Mutating an antibody Fv against glycine cleavage system H protein

The target was the lipoyl-binding domain of glycine cleavage system H protein from Aromatoleum aromaticum: SLTIGVTDHAQEALGDVVFLELPEAGRQLAAGEACAVIESVKAASDIYAPVDGEVIASNQDAVDAPESVNADAYAAWLFKLK

The starting design was an Fv with a heavy chain (HC) and a light chain (LC): VH: QVQLVQSGAEVKKPGSSVKVSCKASGGNFRKFWISWVRQAPGQGLEWMGWIRPRSGTTNYAQKFQGRVIITADESSNTAYMELNSLKSEDTAVYYCAKALMVPEGDTPIMIMVGFDIWGQGTMVTVSS VL: DIVLTQTPLSLPVSLGDQASISCRSSQSLVDSFGNTYLHWYLQKPGQSPKLLIYKASNRASGVPDRFSGSGSGTDFTLKISRVEAEDLGVYFCSQDKDVSSITFGAGTKLELK

Backbone model:
């Protein structure tokens, strides 16, 4: 499985995160497909699937509290693929 | 082609409220960042606030904080601006405008750099 | 708030002239990544503003190449190489470096002599 997260550069460029939209478990993704969104007060980014795969988990805690993405780089996972 | 079409002109009494609509066609309304900007007769441009329809996040100019409410309805691709406690100095043309979003360098991060699509404007006259 | 001061406020020209409009910012408009948040608009009589230049020097879609922008930090210039009749109107600079306090210059009216 692959774990998809936020790079240090993306975290710095975005600043404080205010919104996340993540793919639902069970969704089939094609490589290059836009599947998630991260937004801050001044910037936004789509997140693209790096490979074909099925979403097996999404970080609902991050969706519910987006600022946690900035607070803990260790816990900055977004979703997982198989 | 993205277009923003606003509701028609309004005449209001002091102390009342006005709500102006801004309907988007073309593009993906969820991804838009929509601002409201006003222009009193013969005057310059004054930013009032913005909304991001996807998240519902708003940001208001300090001058209008407490008097302005900006909302968006994704089902109708429409943003709204409501201005309360109207005064004669609120007489102006009110514009909605869509932010231009461009990549930050070679990254997938998109940043706001001005307003590339504007509505036609809505004249609001507050009679004294 | 970031104050933008435009000069001149009125610029009389003949068709075919070169025109130059200045915008000076009270604070630097460059962020830590090198992005410059200074933009130019044209508002023709009776019309909505139209974006001409974003990020100091990038022409917006459909804007003729006779329009060019330049500048750095706090001092910015819009140039029109050969003024045409459709270029007449009021030019505004704007900044959105501070997304909670977006501001505009007072405008420069480009008009025929």
């Amino acid at each position: 499985s692959l774990t998809i997260g936020v790079t240090d550069h993306a975290q710095e460029a975005l600043g404080d995160v205010v919104f996340l939209e993540l793919p639902e478990a069970g969704r089939q993704l094609a490589a290059g497909e836009a599947c998630a969104v991260i937004e801050s007060v001044k910037a936004a980014s789509d997140i693209y699937a790096p490979v074909d795969g099925e979403v097996i988990a999404s970080n609902q805690d991050a969706v519910d509290a987006p600022e946690s993405v900035n607070a803990d780089a260790y816990a900055a996972w977004l979703f997982k693929l198989k | 082609q993205v277009q923003l079409v606003q509701s028609g002109a309004e005449v209001k009494k002091p102390g009342s409220s006005v709500k102006v609509s801004c309907k988007a066609s073309g593009g993906n309304f969820r991804k838009f960042w929509i601002s409201w900007v006003r222009q009193a007769p013969g005057q310059g441009l004054e930013w009032m606030g913005w909304i991001r329809p996807r998240s519902g996040t708003t940001n208001y100019a300090q001058k209008f904080q407490g008097r302005v409410i900006i909302t968006a309805d994704e089902s109708s691709n429409t943003a709204y601006m409501e201005l309360n406690s109207l005064k004669s100095e609120d007489t102006a043309v009110y514009y909605c405008a869509k932010a231009l979003m461009v990549p930050e360098g070679d990254t997938p991060i998109m940043i706001m750099v001005g307003f590339d699509i504007w509505g036609q404007g809505t004249m609001v006259t507050v009679s004294s | 708030d970031i104050v933008l001061t435009q000069t001149p406020l009125s610029l009389p020209v003949s068709l075919g002239d070169q025109a130059s409009i200045s915008c000076r910012s009270s604070q630097s408009l460059v962020d830590s990544f090198g992005n410059t948040y200074l933009h130019w608009y044209l508002q023709k009589p009776g019309q909505s503003p139209k974006l001409l230049i974003y990020k100091a020097s990038n022409r917006a879609s459909g804007v003729p190449d006779r329009f060019s922008g330049s500048g750095s930090g706090t001092d910015f210039t819009l140039k029109i190489s050969r003024v045409e009749a459709e270029d007449l109107g009021v030019y505004f600079c704007s900044q959105d470096k501070d997304v909670s306090s977006i501001t505009f210059g007072a405008g420069t009216k480009l008009e025929l002599k």

Residues are numbered sequentially along each chain. All structures and outcomes were computed, with each mutation judged from a predicted complex and nothing measured.

The starting Fv straddled the target's V41–K42 loop. HC W33, HC R52 and LC V99 surrounded the loop, while HC P108 and M110 in CDR-H3 hydrogen-bonded through their backbones to the strand after it. On one side, HC I109 and LC F33 met the target helix running from H9 to L14. On the other, HC R30, K31 and R54 formed salt bridges with target E21, D46 and E39, respectively, beside a hydrophobic patch at target F19 and V37. This design was the first lead.

The first mutant, HC R54L in CDR-H2, retained the predicted affinity of the current lead. Leucine covered target F19 and V37 as arginine had. The salt bridge to target E39 disappeared, but HC S55 picked up a hydrogen bond to that carboxylate, which may have compensated. The mutation was not kept.

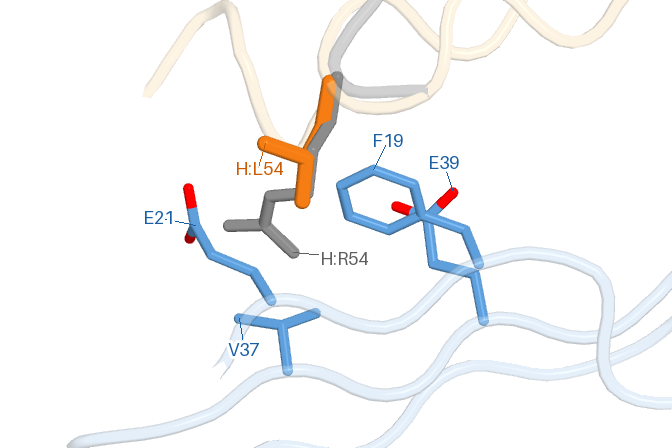
HC R54L beside target F19, E21, V37 and E39, with the old side chain gray, the new one orange and target residues blue. Throughout, dashed lines are the polar contacts of just the one model drawn; the description keeps to bonds found in a majority of the models.

Against the current lead, HC R30S/S55R/M110V lost heavily on predicted affinity. The mutations removed the arginine paired with target E21, put a long side chain against target F19, and introduced β-branching where the CDR-H3 backbone bonded to target A44. The mutant could not be placed reliably on the target, and no single mutation could be blamed.

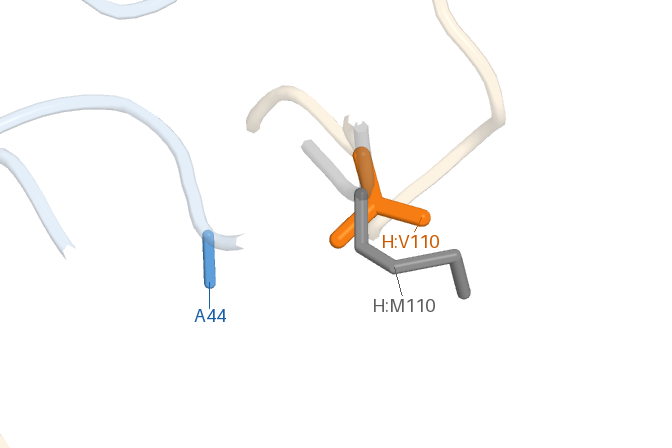
HC M110V beside target A44.

According to the prediction, HC K31Y bound far worse than the current lead. This CDR-H1 lysine had formed a salt bridge with target D46, which a neutral aromatic ring could not reproduce. No dependable binding geometry emerged, so the lost charge and the added bulk were both possible causes.

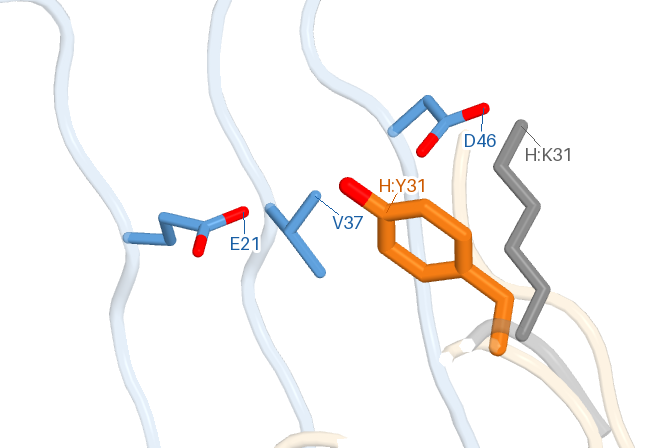
HC K31Y, laid onto the earlier design's pose, beside target E21, V37 and D46.

In models of the complex, HC S55T/I111L bound less favorably than the current lead. HC S55 had rested against target F19, and HC I111 in CDR-H3 had only grazed target K42 and A43. Both substitutions were conservative, yet the mutant's placement became uncertain, leaving no new contacts to interpret.

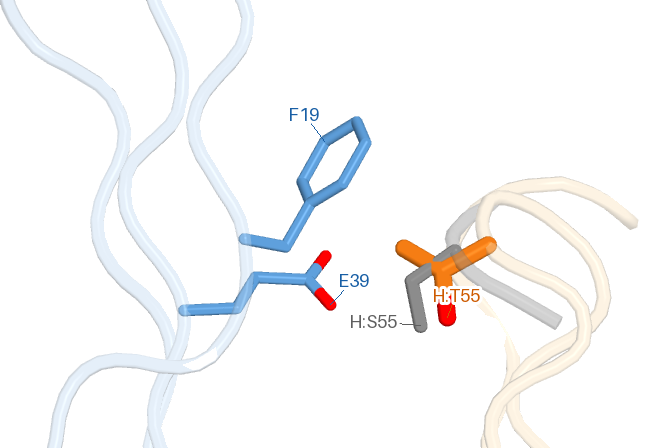
HC S55T beside target F19 and E39.

With HC I111L alone, predicted binding was about the same as for the current lead. Leucine remained marginal to the interface, brushing target A13 as well as K42 and A43, while HC W33 lost contact with target A43. This pointed to S55T, alone or in combination, as the likely problem in the preceding mutant. The lead was unchanged.

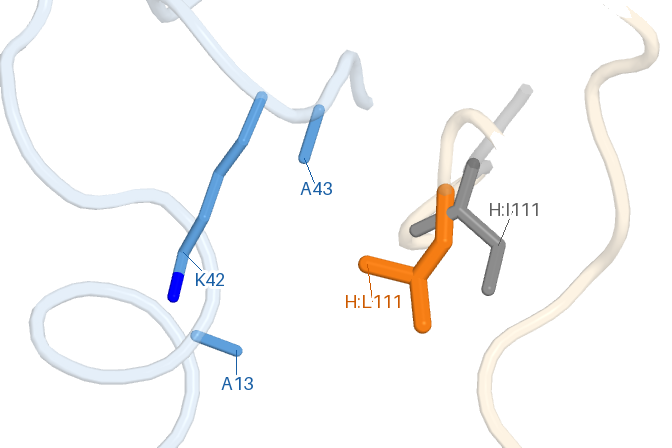
HC I111L beside target A13, K42 and A43.

For HC R54Q/T57P, predicted affinity fell below that of the current lead. Glutamine still lay over target F19 and V37, exchanging the salt bridge to target E39 for a hydrogen bond to E21. Proline, like threonine, only skimmed target V18. HC R52 lost its bond to the target S40 backbone, although HC W50, S55 and M112 gained contacts. Proline may have strained CDR-H2, but the contacts did not clearly explain the decline.

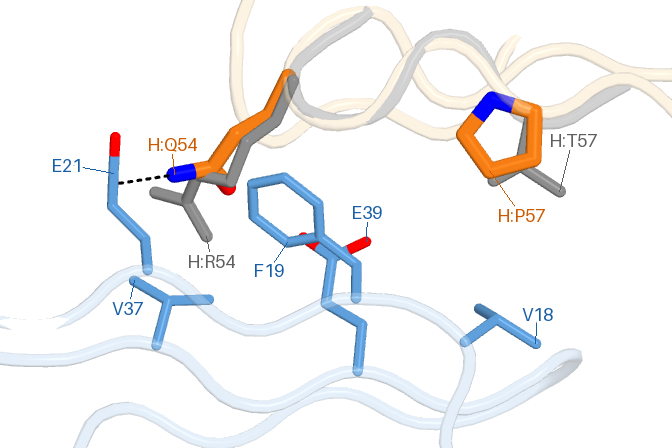
HC R54Q/T57P beside target V18, F19, E21, V37 and E39.

Set against the current lead, HC R52E lost on predicted affinity. The CDR-H2 arginine had leaned on target V41 and donated hydrogen bonds to the backbone of S40 and V41. Glutamate could not donate these and would bring negative charge near target E39. Repulsion was plausible, though the modelled complex was too uncertain to show it.

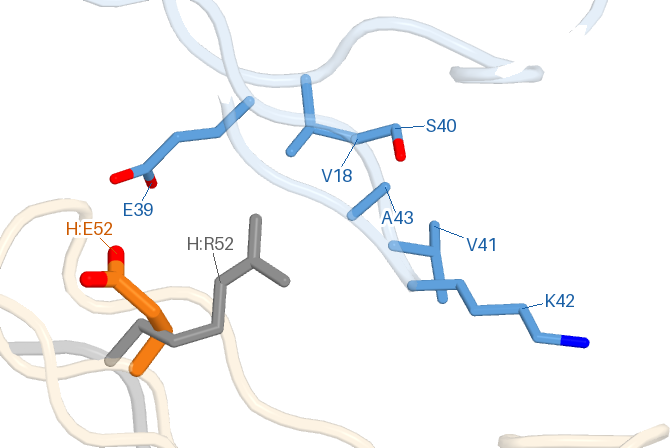
HC R52E beside target V18, E39, S40, V41, K42 and A43.

LC V99T, in CDR-L3, was predicted to bind better than the current lead. Threonine, close to valine in shape, preserved the contact with target K42, and its hydroxyl added a hydrogen bond to the target V41 backbone. Gaining a polar partner without extra bulk probably explained the benefit. Across the interface, HC R54 and S55 made new contacts with target E39, and HC T57 settled against target V18. This mutant became the current lead.

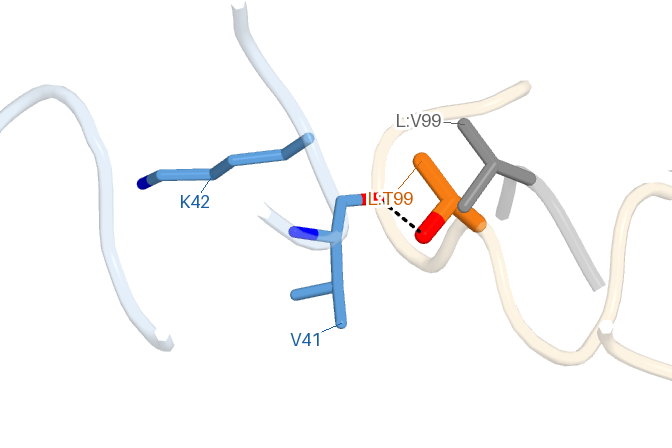
LC V99T beside target V41 and K42.

When modelled with the target, HC R54P/LC T99D bound much less favorably than the current lead, with no trustworthy placement. Proline removed the long side chain spanning target F19, V37 and E39 and would constrain the loop. Aspartate replaced the hydroxyl that bonded to the target V41 backbone with a carboxylate. Either could have been responsible.

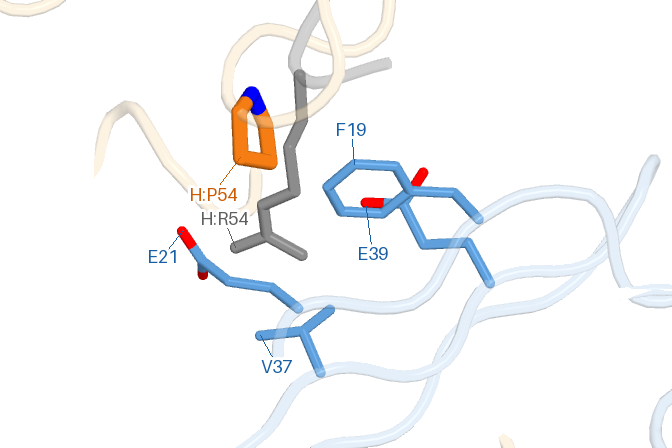
HC R54P beside target F19, E21, V37 and E39.

With HC W33Y in place, predicted binding was far weaker than for the current lead. The CDR-H1 tryptophan had pressed against target V41 and K42, whereas tyrosine made only glancing contact with target S40, A43 and A44. HC R54 also loosened against target E39, and HC T57 against V18. The broad indole ring seemed necessary to seat the target loop.

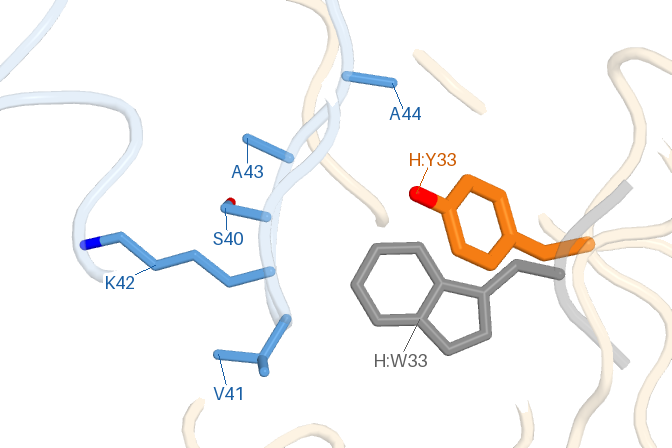
HC W33Y beside target S40, V41, K42, A43 and A44.

Predicted affinity for HC R30H/LC F33L/LC T99E was lower than for the current lead. Histidine gave up the salt bridge to target E21 and found no lasting partner. Leucine in CDR-L1 met target H9, E12 and A13 as phenylalanine had. Glutamate lay against target V41 and K42, but lost the backbone hydrogen bond and formed no salt bridge with the lysine. The missing polar bonds may have outweighed new contacts from HC W50, E104 and I109.

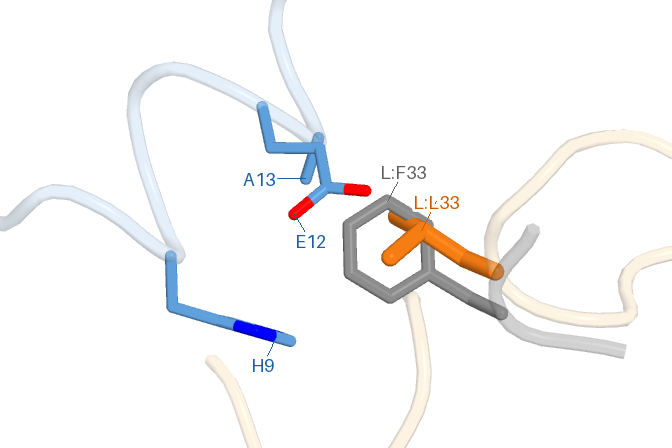
LC F33L beside target H9, E12 and A13.

Compared with the current lead, HC R54M/S55T/T57I lost by a wide margin on predicted affinity. Methionine reached target F19 and E39 but lost V37 and the salt bridge. Threonine at HC 55 stayed against target F19 without bonding to E39, and isoleucine maintained the contact with target V18. HC W33 shifted from target V41 and K42 toward A44. The combined changes apparently both stripped E39 of polar partners and unseated the tryptophan.

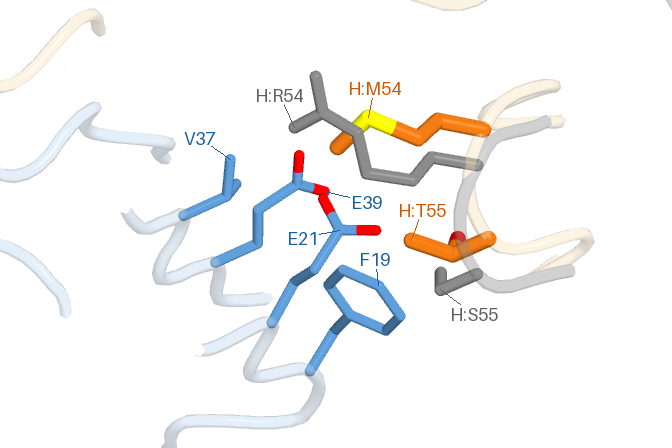
HC R54M/S55T beside target F19, E21, V37 and E39.

The prediction had HC P108S/I109F binding worse than the current lead. Serine still hydrogen-bonded to target S45. Phenylalanine retained isoleucine's contacts with target A10 and L14 and spread to A13, A43 and S45, while HC R54 gained a salt bridge to target D46. However, HC W33 came away from target V41, and LC T99 from target K42. The larger ring may have levered the Fv off the central loop, although it was not tested alone.

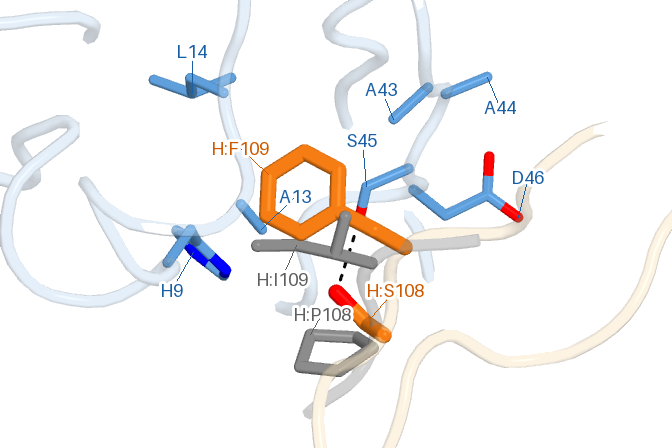
HC P108S/I109F beside target H9, A13, L14, A43, A44, S45 and D46.

In the modelled complex, HC S55Y bound far less favorably than the current lead and had no reliable position on the target. Serine had fitted against target F19 while hydrogen-bonding to E39. Together with the declines in mutants carrying threonine or arginine here, this suggested little room for anything larger.

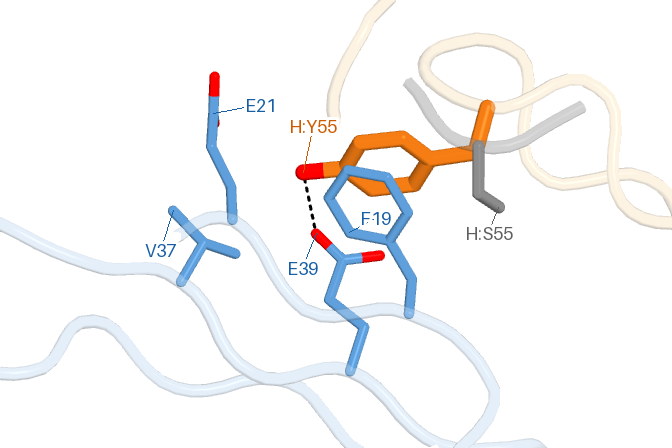
HC S55Y beside target F19, E21, V37 and E39.

With HC P108A/HC I111L/LC F33I in place, predicted binding was stronger than for the current lead. Alanine lay lightly along target A44, S45, D46 and Y48, without a clear counterpart to proline's backbone bond. Leucine stayed peripheral, and isoleucine covered target H9, E12 and A13 as phenylalanine had. The new contacts arose elsewhere: HC E104 met target A13, HC M112 bonded backbone to backbone with target K42, and LC D31 formed a salt bridge with that lysine. A more flexible CDR-H3 or a smaller CDR-L1 side chain may have allowed a closer fit. All three mutations were carried into the current lead.

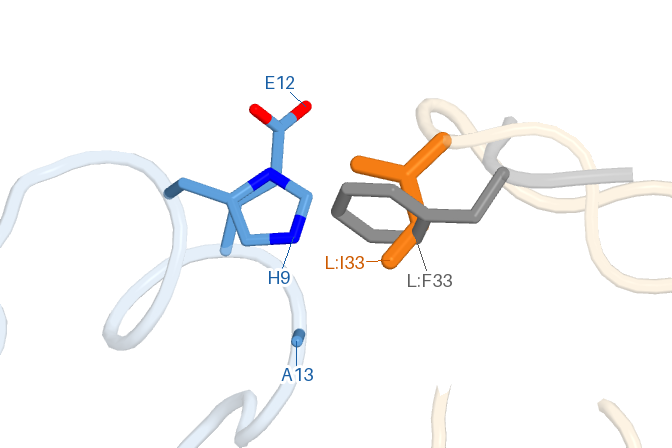
LC F33I beside target H9, E12 and A13.

Predicted affinity for LC Y37I/T99R dropped far below that of the current lead. The CDR-L1 tyrosine had grazed target K42, whereas isoleucine made no persistent contact. Arginine lay against target V41 and K42, moving the backbone hydrogen bond from the former to the latter. LC D31 lost its salt bridge to K42, and HC E104 detached from target H9 and A13. A bulky positive group beside the target lysine was a plausible cause, though loss of the tyrosine could also have contributed.

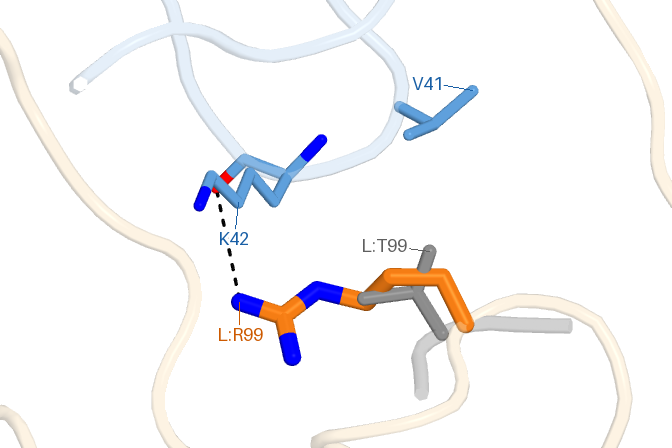
LC T99R beside target V41 and K42.

Against the current lead, HC R52A/R54Y won on predicted affinity. By then both arginines formed salt bridges with target E39, and both bridges were lost. Alanine scarcely reached E39, while tyrosine lay across target F19, E21 and V37 and hydrogen-bonded to E21. LC Y37 gained a hydrogen bond to target K42, although HC R30 let go of target E21 and HC T57 of V18. An aromatic ring with a polar tip probably suited this hydrophobic patch with its acidic rim, and alanine may have made room, but their contributions were not separated. Both were kept.

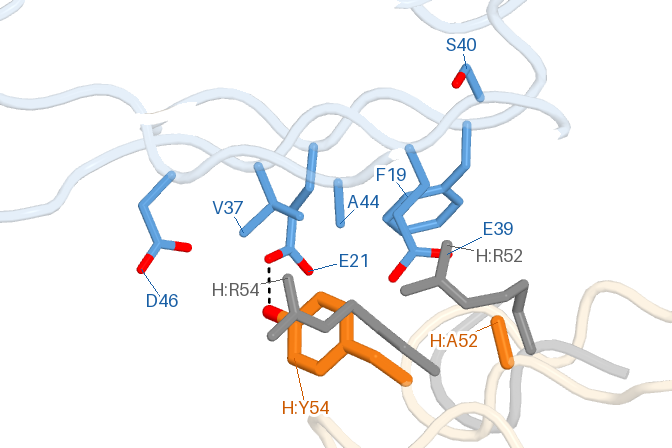
HC R52A/R54Y beside target F19, E21, V37, E39, S40, A44 and D46.

That mutant was the best overall. It carried HC R52A/R54Y/P108A/I111L and LC F33I/V99T, and was predicted to bind far better than the start, with a confidently modelled interface: VH: QVQLVQSGAEVKKPGSSVKVSCKASGGNFRKFWISWVRQAPGQGLEWMGWIAPYSGTTNYAQKFQGRVIITADESSNTAYMELNSLKSEDTAVYYCAKALMVPEGDTAIMLMVGFDIWGQGTMVTVSS VL: DIVLTQTPLSLPVSLGDQASISCRSSQSLVDSIGNTYLHWYLQKPGQSPKLLIYKASNRASGVPDRFSGSGSGTDFTLKISRVEAEDLGVYFCSQDKDTSSITFGAGTKLELK

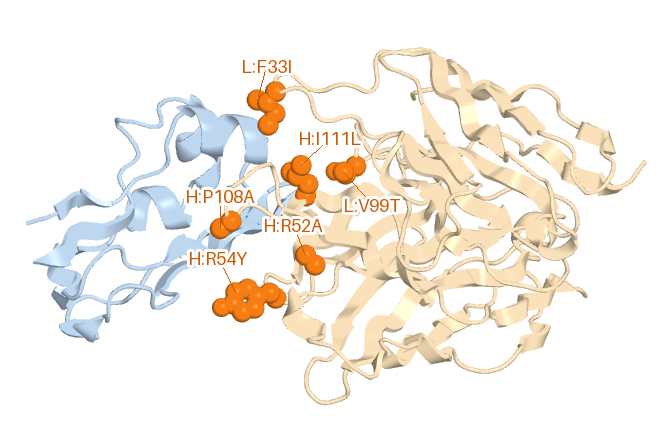
The final complex, with the target pale blue, the Fv pale orange and side chains that differ from the start as orange spheres.

Overall, the predictions favored enclosing the target's V41–K42 loop. That meant tryptophan at HC 33, supported by HC W50, and a small hydrogen-bond donor, threonine, at LC 99. In the final model, LC D31 and Y37 gave target K42 polar partners, while the backbones of HC A108, M110 and M112 bonded to target S45, A44 and K42. Along the target helix, the favored design placed isoleucines at HC 109 and LC 33, with HC E104 and LC S32 hydrogen-bonding to target H9 and E12.

On the acidic side, the predictions favored lysine at HC 31 for target D46, a small serine at HC 55 between target F19 and E39, and tyrosine at HC 54, paired with alanine at HC 52, to cover target F19 and V37 and reach E21. Salt bridges to target E39 appeared dispensable. The clearest changes to avoid were tyrosine at HC 31, 33 or 55 and glutamate at HC 52. Charged residues at LC 99, proline at HC 54 or 57, and phenylalanine at HC 109 were also disfavored, though they were seen only alongside other mutations.